Nanobody variants against a bacterial VOC domain-containing protein

Target, a bacterial VOC domain-containing protein: MIDHFEIKVVDVNACVGFYSKVLTPLGIELKWSDEAAAGFGLVGEPNTRFLIEKGAQSAPCHIAFKANDKASVEAFHKAGIEAGFTCNGEPGLREHYAPNYYAAFLYDPDGNNIEAVVYL

Starting nanobody: QLQLQESGPGLVKPSETLSLTCTVSGGPVLVKGYSESWIRQPPGKGLEWIGQITYTGITNYNPSLKNRVTISVDTSKNQFSLKLSSVTAADTAVYYCARTDAEWGEIDSRGQGTLVTVSS

Predicted starting complex, target first:
């Protein structure tokens, strides 16, 4: 699968604020952050797997992060809503996608569609 | 040329705190793009990542060590340190300090290692 992924973001600090809050319930933490870029990775590993870098954004993208369980999908969404970010789909089954597909969706500060998903 | 040297007691009693210091020469600690890391190798086993402090001051720890780890930096002495609390015989290992690439986690430079034995 994908070993690591990088996106361009207009405001690194705003996106660090978003991803640090919503990715923590998924076992993903900030590894490093400066004014030009930031790196996130799995708890328990030293390396970066998801990166944001300052730059011009072209079209918004869709990224689904794997969750460990139903509660983690719910915590992902709750963390984003409590921090004032925009819902793009409440936690729930999406059976028309796949059997037992449980997911939630948020917009990041740049309008990217960020999903947490687990197959029950 | 960058050099790292571990120092500290080679014998620690069970339930006590293992404390090691890494002295860095040939360059400063907390260089952009790098992390100061601790790694260990138990007898007959592979390398285990203990944790790191990244150049931005963010610490990341191996959760298998159950919050027993503290990594810190003393820039005035050009040193970084490891404390591992509540040790058991399972913590007997060769301990290495290292400088690792902050993005990829790859070892850039490593000390010679120091054996720490946990024994009554």
């Amino acid at each position: 699968m994908i070993d690591h992924f990088e996106i361009k973001v207009v405001d690194v600090n705003a996106c660090v604020g978003f991803y640090s809050k919503v990715l923590t319930p998924l076992g993903i933490e900030l590894k490093w952050s400066d004014e030009a870029a930031a790196g996130f990775g799995l708890v328990g590993e030293p390396n970066t797997r998801f990166l944001i870098e300052k730059g011009a954004q072209s079209a918004p993208c869709h990224i689904a992060f794997k969750a460990n369980d139903k509660a983690s999908v719910e915590a992902f969404h709750k963390a984003g809503i409590e921090a004032g970010f925009t819902c793009n789909g409440e936690p729930g089954l999406r059976e028309h996608y796949a059997p037992n597909y449980y997911a939630a969706f948020l917009y990041d500060p740049d309008g990217n569609n960020i999903e947490a998903v687990v197959y029950l | 040329q960058l050099q790292l040297q571990e120092s500290g007691p080679g014998l620690v009693k069970p339930s006590e705190t293992l404390s090691l210091t890494c002295t860095v020469s040939g360059g400063p600690v907390l260089v952009k793009g790098y992390s100061e890391s601790w790694i260990r190798q138990p007898p007959g086993k592979g390398l285990e990542w203990i944790g790191q402090i990244t150049y931005t001051g963010i610490t990341n720890y191996n959760p298998s060590l159950k919050n027993r780890v503290t990594i810190s930096v003393d820039t005035s002495k050009n040193q970084f340190s490891l404390k591992l609390s509540s040790v058991t015989a399972a913590d007997t290992a060769v301990y290495y300090c290292a400088r690792t690439d902050a993005e990829w986690g790859e070892i850039d430079s490593r000390g010679q290692g120091t054996l720490v034995t946990v024994s009554s």

The site had two main parts: a target strand running from Glu29 to Asp34, with Trp32 near its middle, and a target loop from Val43 to Thr48. The binder's CDR2 lay along the strand through Thr54, Tyr55, Thr56, Ile58 and Asn60. Its Gln52 and framework residues Trp49 and Pro63 met the loop, while CDR3 reached target His4, Trp32, Thr48 and Leu51. Residues are numbered sequentially along each chain, without an antibody scheme.

All structures and outcomes were computed predictions of the interface, and none was tested by experiment. Each candidate was built on the best design up to that point, the incumbent, and compared with it.

1. E103I replaced a CDR3 glutamate that rested against target Trp32 and Leu51 and hydrogen-bonded through its backbone to Thr48. The candidate came out far ahead in the prediction and became the incumbent. Ile103 kept only the backbone-to-backbone bond with Thr48, while binder Thr56 gained a hydrogen bond to the backbone of target Ser33. The benefit may have come from removing a charge that was costly to bury beside two nonpolar side chains.

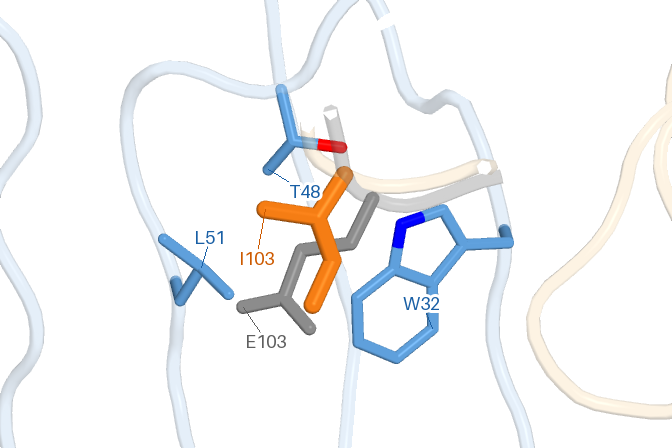
E103I with target Trp32, Thr48 and Leu51, showing the old side chain in gray, the new one in orange and the target's residues in blue. Here and below, any dashes link polar atoms that lie close in one sampled model; the text follows the consensus of the predictions, so the two can differ.

2. K32R changed a CDR1 lysine that only grazed target Asp34. The prediction put the two designs level, and the lysine stayed. Arg32 formed a salt bridge with Asp34, but an ion pair at the edge of an interface competes with water, which may be why it added so little.

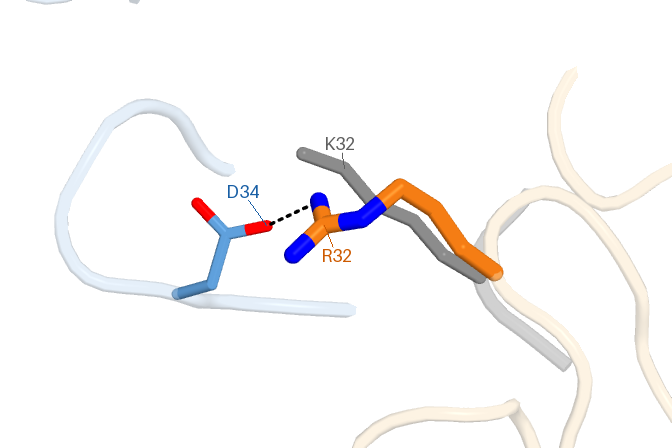
The binder's K32R edit beside target Asp34.

3. W104D put a small acid in place of the CDR3 tryptophan that lay against target His4. By the model, this candidate was more likely to bind, and the edit was carried forward. Asp104 gave up the His4 contact and hydrogen-bonded through its backbone to target Asn47. Since that bond needed no carboxylate, shedding the bulky indole probably mattered more than adding a charge.

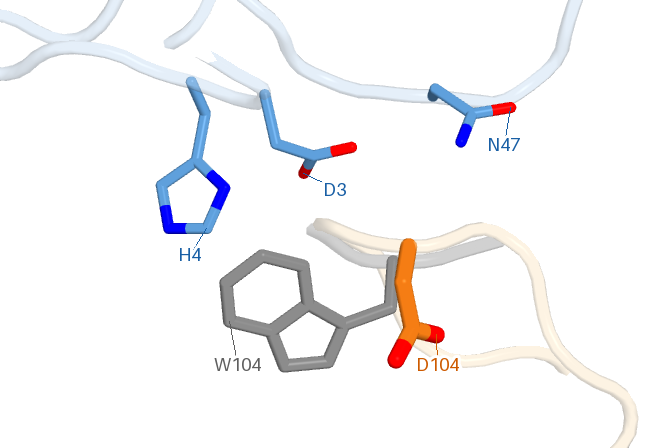
W104D with target Asp3, His4 and Asn47.

4. T54M/I58H altered two CDR2 residues. Thr54 had touched target Lys31 and hydrogen-bonded to its backbone, and Ile58 had covered target Leu30, Lys31 and Trp32. The pair fell far behind in the prediction and was dropped. Met54 now met Trp32, and His58 spanned Lys31 to Ser33. Binder Thr56 and Asn60 lost their hydrogen bonds to the strand, suggesting that CDR2 had been displaced, though neither edit could be blamed alone.

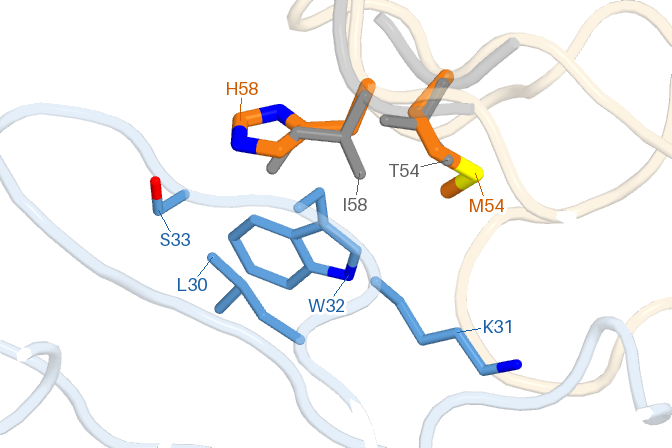
T54M/I58H along target Leu30, Lys31, Trp32 and Ser33.

5. N60W replaced a CDR2 asparagine that sat against target Glu29 and Lys31 and hydrogen-bonded to both Glu29 and the backbone of target Leu30. The model rated the candidate far less likely to bind, so the incumbent stood. No reliable placement emerged from which to read new contacts. An indole could hardly have reproduced the small amide's hydrogen bonds, and it was probably too large for the space.

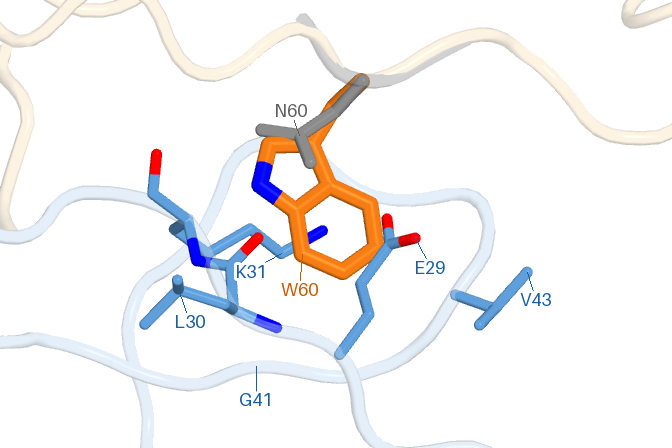
N60W laid onto the incumbent's pose, with target Glu29, Leu30, Lys31, Gly41 and Val43.

6. I103N exchanged the isoleucine, which touched target Thr48 and shared a backbone hydrogen bond with it, for a polar residue of similar size. This candidate came out behind in the prediction, and Ile103 remained. Asn103 preserved the backbone bond and added a hydrogen bond to target Trp32. As with glutamate, the cost of taking a polar group out of water may have outweighed its contacts.

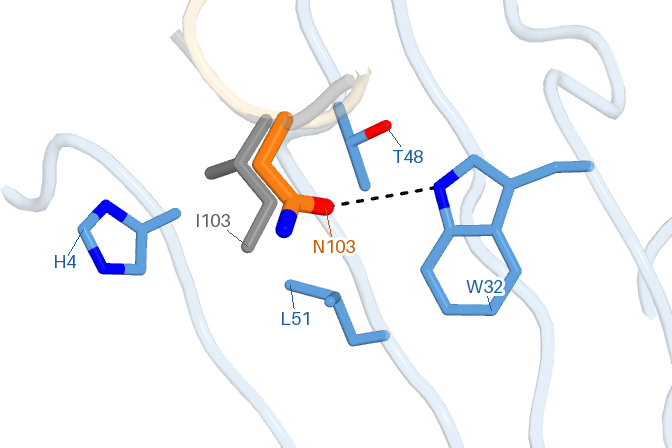
I103N among target His4, Trp32, Thr48 and Leu51.

7. T56N/D104E combined edits in CDR2 and CDR3. Thr56 had rested on target Trp32 and Ser33 and bonded to the Ser33 backbone, while the Asp104 backbone had bonded to target Asn47. Binding was less likely, by the model, and neither edit was kept. Asn56 held on to Ser33 but left Trp32, and Glu104 only brushed Asn47. Either loss might have been responsible, despite new hydrogen bonds from binder Tyr55 to target Asp34 and from the binder's Ala102 backbone to Trp32.

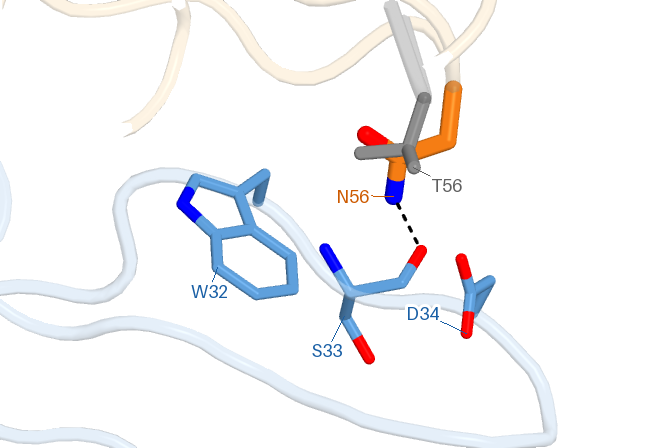
The T56N edit with target Trp32, Ser33 and Asp34.

8. T56L changed the same threonine alone, at its contact with target Trp32 and Ser33. The prediction placed it far behind the incumbent, which was retained. The model could not settle on a position for this variant. Leucine has no hydroxyl to offer the Ser33 backbone and takes more room, so the position seemed to call for something compact and polar.

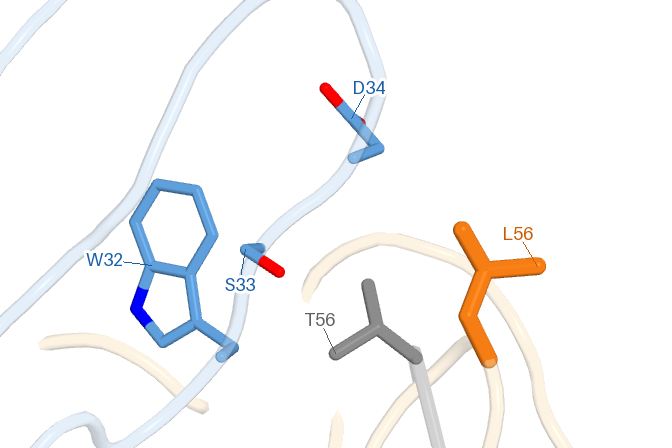
T56L near target Trp32, Ser33 and Asp34.

9. S35F/T54S enlarged a CDR1 serine that had no consistent target contact and trimmed the threonine that touched target Lys31 and bonded to its backbone. Together the edits came out ahead in the prediction, giving a new incumbent. Phe35 lay against Lys31 and Trp32, and Ser54 also met Trp32. Target Asp34 gained a salt bridge from binder Lys32, plus packing and a hydrogen bond from Tyr55, although binder Thr56 stopped packing against Ser33. The new ring plausibly filled a gap for which the smaller serine left room, but the two contributions were not separated.

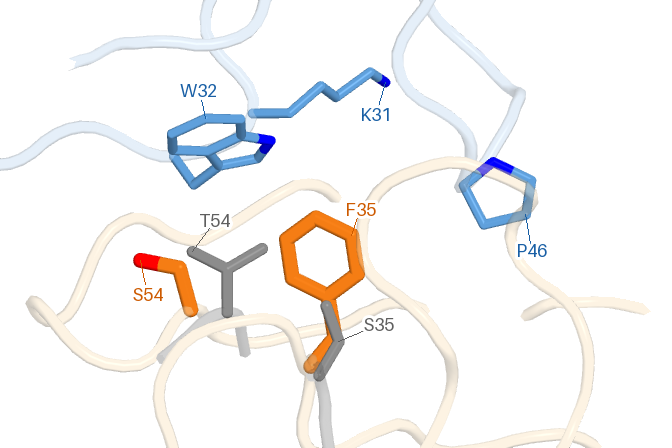
S35F/T54S with target Lys31, Trp32 and Pro46.

10. I58S shortened the isoleucine that by then stretched across the target strand from Leu30 to Ser33. The model judged the result less likely to bind, and it was set aside. Ser58 made only faint contact with target Leu30, Lys31 and Trp32. The likely cost was the nonpolar surface with which isoleucine had covered the strand.

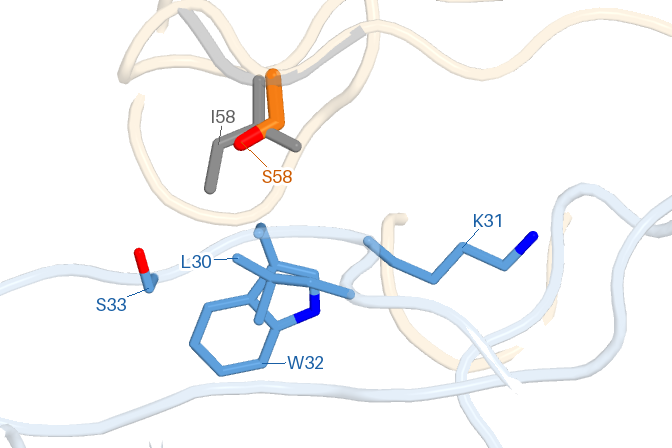
I58S over target Leu30, Lys31, Trp32 and Ser33.

11. L30I swapped the binder's own Leu30, a CDR1 residue without lasting contact with the target, for its isomer. The prediction was essentially unchanged, as was the incumbent. Ile30 did not engage the target either, so this conservative edit presumably had little to act on.

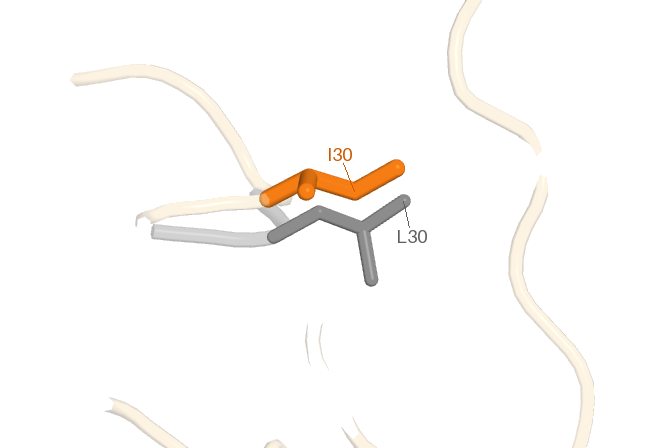
The binder's L30I edit, with no target residue close enough to be drawn.

12. D104T removed the charge from a residue that, in this incumbent, only skimmed target Asn47. The candidate finished about even in the prediction, so Asp104 was kept. Thr104 touched Asn47 just as lightly. This supported the idea that the earlier gain at this position came from losing tryptophan and did not depend on an acid.

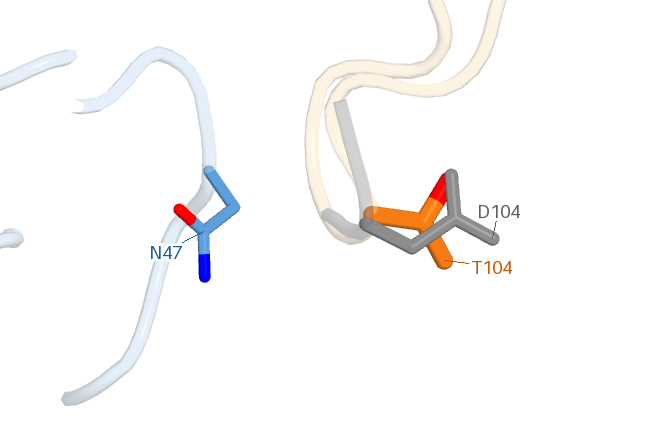
D104T next to target Asn47.

13. S54M lengthened the serine that sat against target Trp32. By the model, binding became far less likely, and the serine stayed. Met54 still reached Trp32, and binder Ile103 picked up target Leu51. However, binder Ile58 came away from target Leu30 and Lys31, and Tyr55 no longer packed against Asp34. Methionine probably crowded its CDR2 neighbours off the strand, which would also fit the fourth candidate.

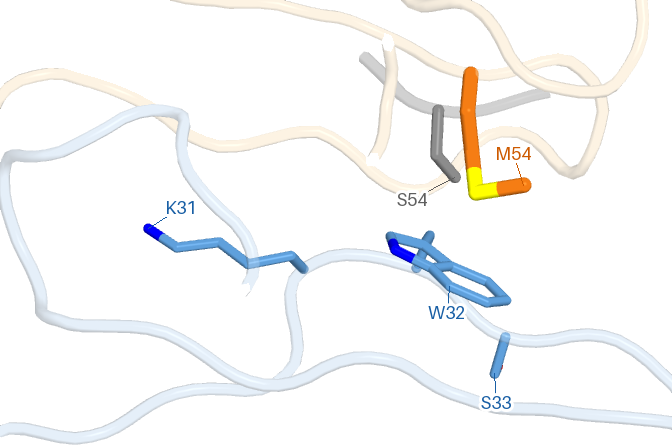
S54M with target Lys31, Trp32 and Ser33.

14. N60F put a phenyl ring where the asparagine had touched target Glu29 and Lys31 and bonded to Glu29 and the Leu30 backbone. It came out far behind in the prediction and was not adopted. As with tryptophan, the model offered no trustworthy arrangement of the complex. Added bulk and the loss of side-chain hydrogen bonding were both plausible causes.

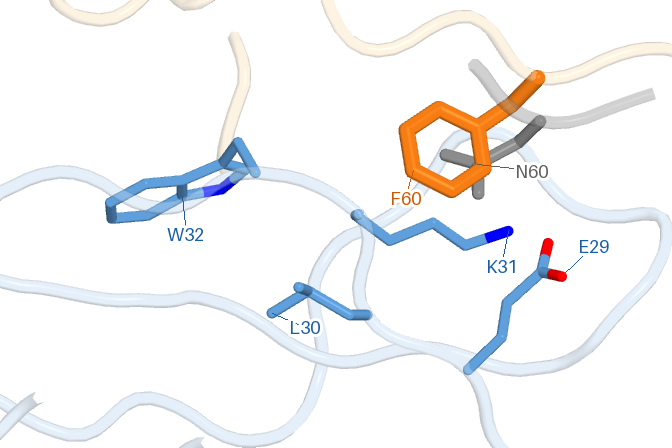
N60F with target Glu29, Leu30, Lys31 and Trp32.

15. Y55K replaced the CDR2 tyrosine that leaned on target Trp32 and Asp34 and hydrogen-bonded to the latter. The model found the candidate about as likely to bind as the incumbent, which kept its place. Lys55 made no stable contact with the target, even with an acid nearby. The tyrosine's contacts were apparently worth less than they looked, and the contacts alone did not show why.

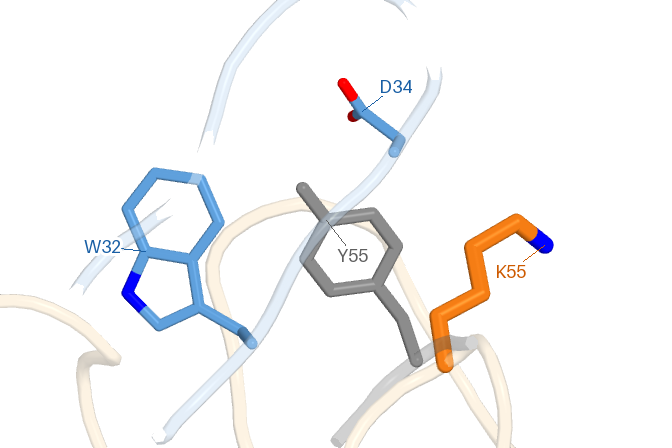
Y55K beside target Trp32 and Asp34.

16. I58L/I103W changed two isoleucines, the first spanning target Leu30 to Ser33 and the second touching target Thr48 and sharing a backbone bond with it. The prediction left this pair behind the incumbent, and both were discarded. Leu58 reached only Leu30 and Lys31. Trp103 traded Thr48 for target Trp32 and Leu51, and binder Ala102 also met Trp32. Reduced coverage of the strand or the lost backbone bond could each have accounted for the result.

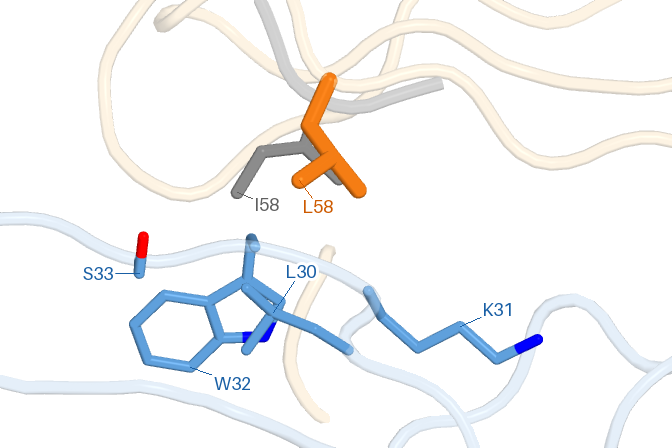
The I58L edit along target Leu30, Lys31, Trp32 and Ser33.

17. N60R brought a long, positive side chain to the position where asparagine bonded to target Glu29 and the Leu30 backbone and touched Lys31. This candidate was far less likely to bind, by the model, and Asn60 remained. Arg60 formed a salt bridge with Glu29 and kept the backbone bond, but lost Lys31. Binder Pro63 came off target Val43, while Ile103 gained Leu51. Fitting the longer side chain may have shifted the binder at a cost the charge pairing could not repay.

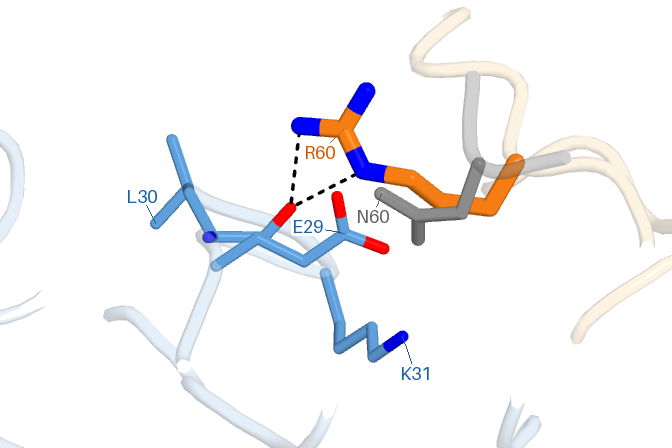
N60R with target Glu29, Leu30 and Lys31.

18. D104H placed an imidazole where aspartate had made glancing contact with target Asn47. Neither design pulled ahead in the prediction, and the incumbent stood. His104 lightly brushed target Asp3, His4 and Asn47, consistent with a peripheral position that tolerated several kinds of side chain.

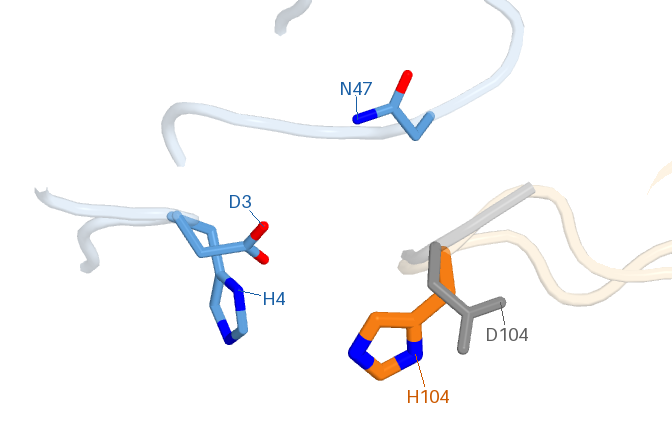
D104H near target Asp3, His4 and Asn47.

The best design overall was the ninth candidate, which carried S35F/T54S/E103I/W104D. It came out far ahead of the starting nanobody in the prediction, and its interface was modelled with confidence.

Final sequence: QLQLQESGPGLVKPSETLSLTCTVSGGPVLVKGYFESWIRQPPGKGLEWIGQISYTGITNYNPSLKNRVTISVDTSKNQFSLKLSSVTAADTAVYYCARTDAIDGEIDSRGQGTLVTVSS

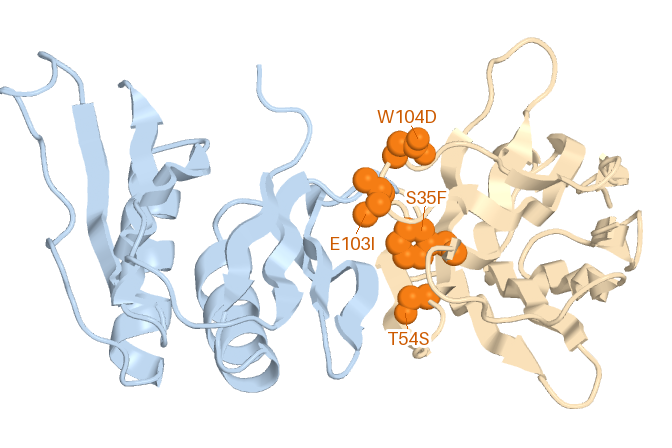
The whole final complex, with the target in pale blue, the binder in pale orange and the side chains that differ from the start as orange spheres.

The predictions favored a binder whose CDR2 fitted closely along the target strand from Glu29 to Asp34. That meant asparagine at binder position 60, bonding to target Glu29 and the Leu30 backbone, and isoleucine at 58 to cover the strand. It also meant threonine at 56 for the Ser33 backbone and a small residue at 54. Phenylalanine at 35, against target Lys31 and Trp32, was favored together with serine at 54. In CDR3, nonpolar isoleucine at 103, with its backbone bonded to target Thr48, was preferred to glutamate or asparagine. Binder Trp49, Gln52 and Pro63 held the target loop but were never varied.

The model was indifferent to aspartate, threonine or histidine at binder position 104, to lysine in place of Tyr55, and to conservative edits at 30 and 32. It argued against large residues at 60, even one that paired with Glu29, and against methionine at 54, leucine at 56, serine at 58 and tryptophan at 104. An added salt bridge or hydrogen bond was no guarantee of a better prediction, and keeping CDR2 snug against the strand appeared to count for more.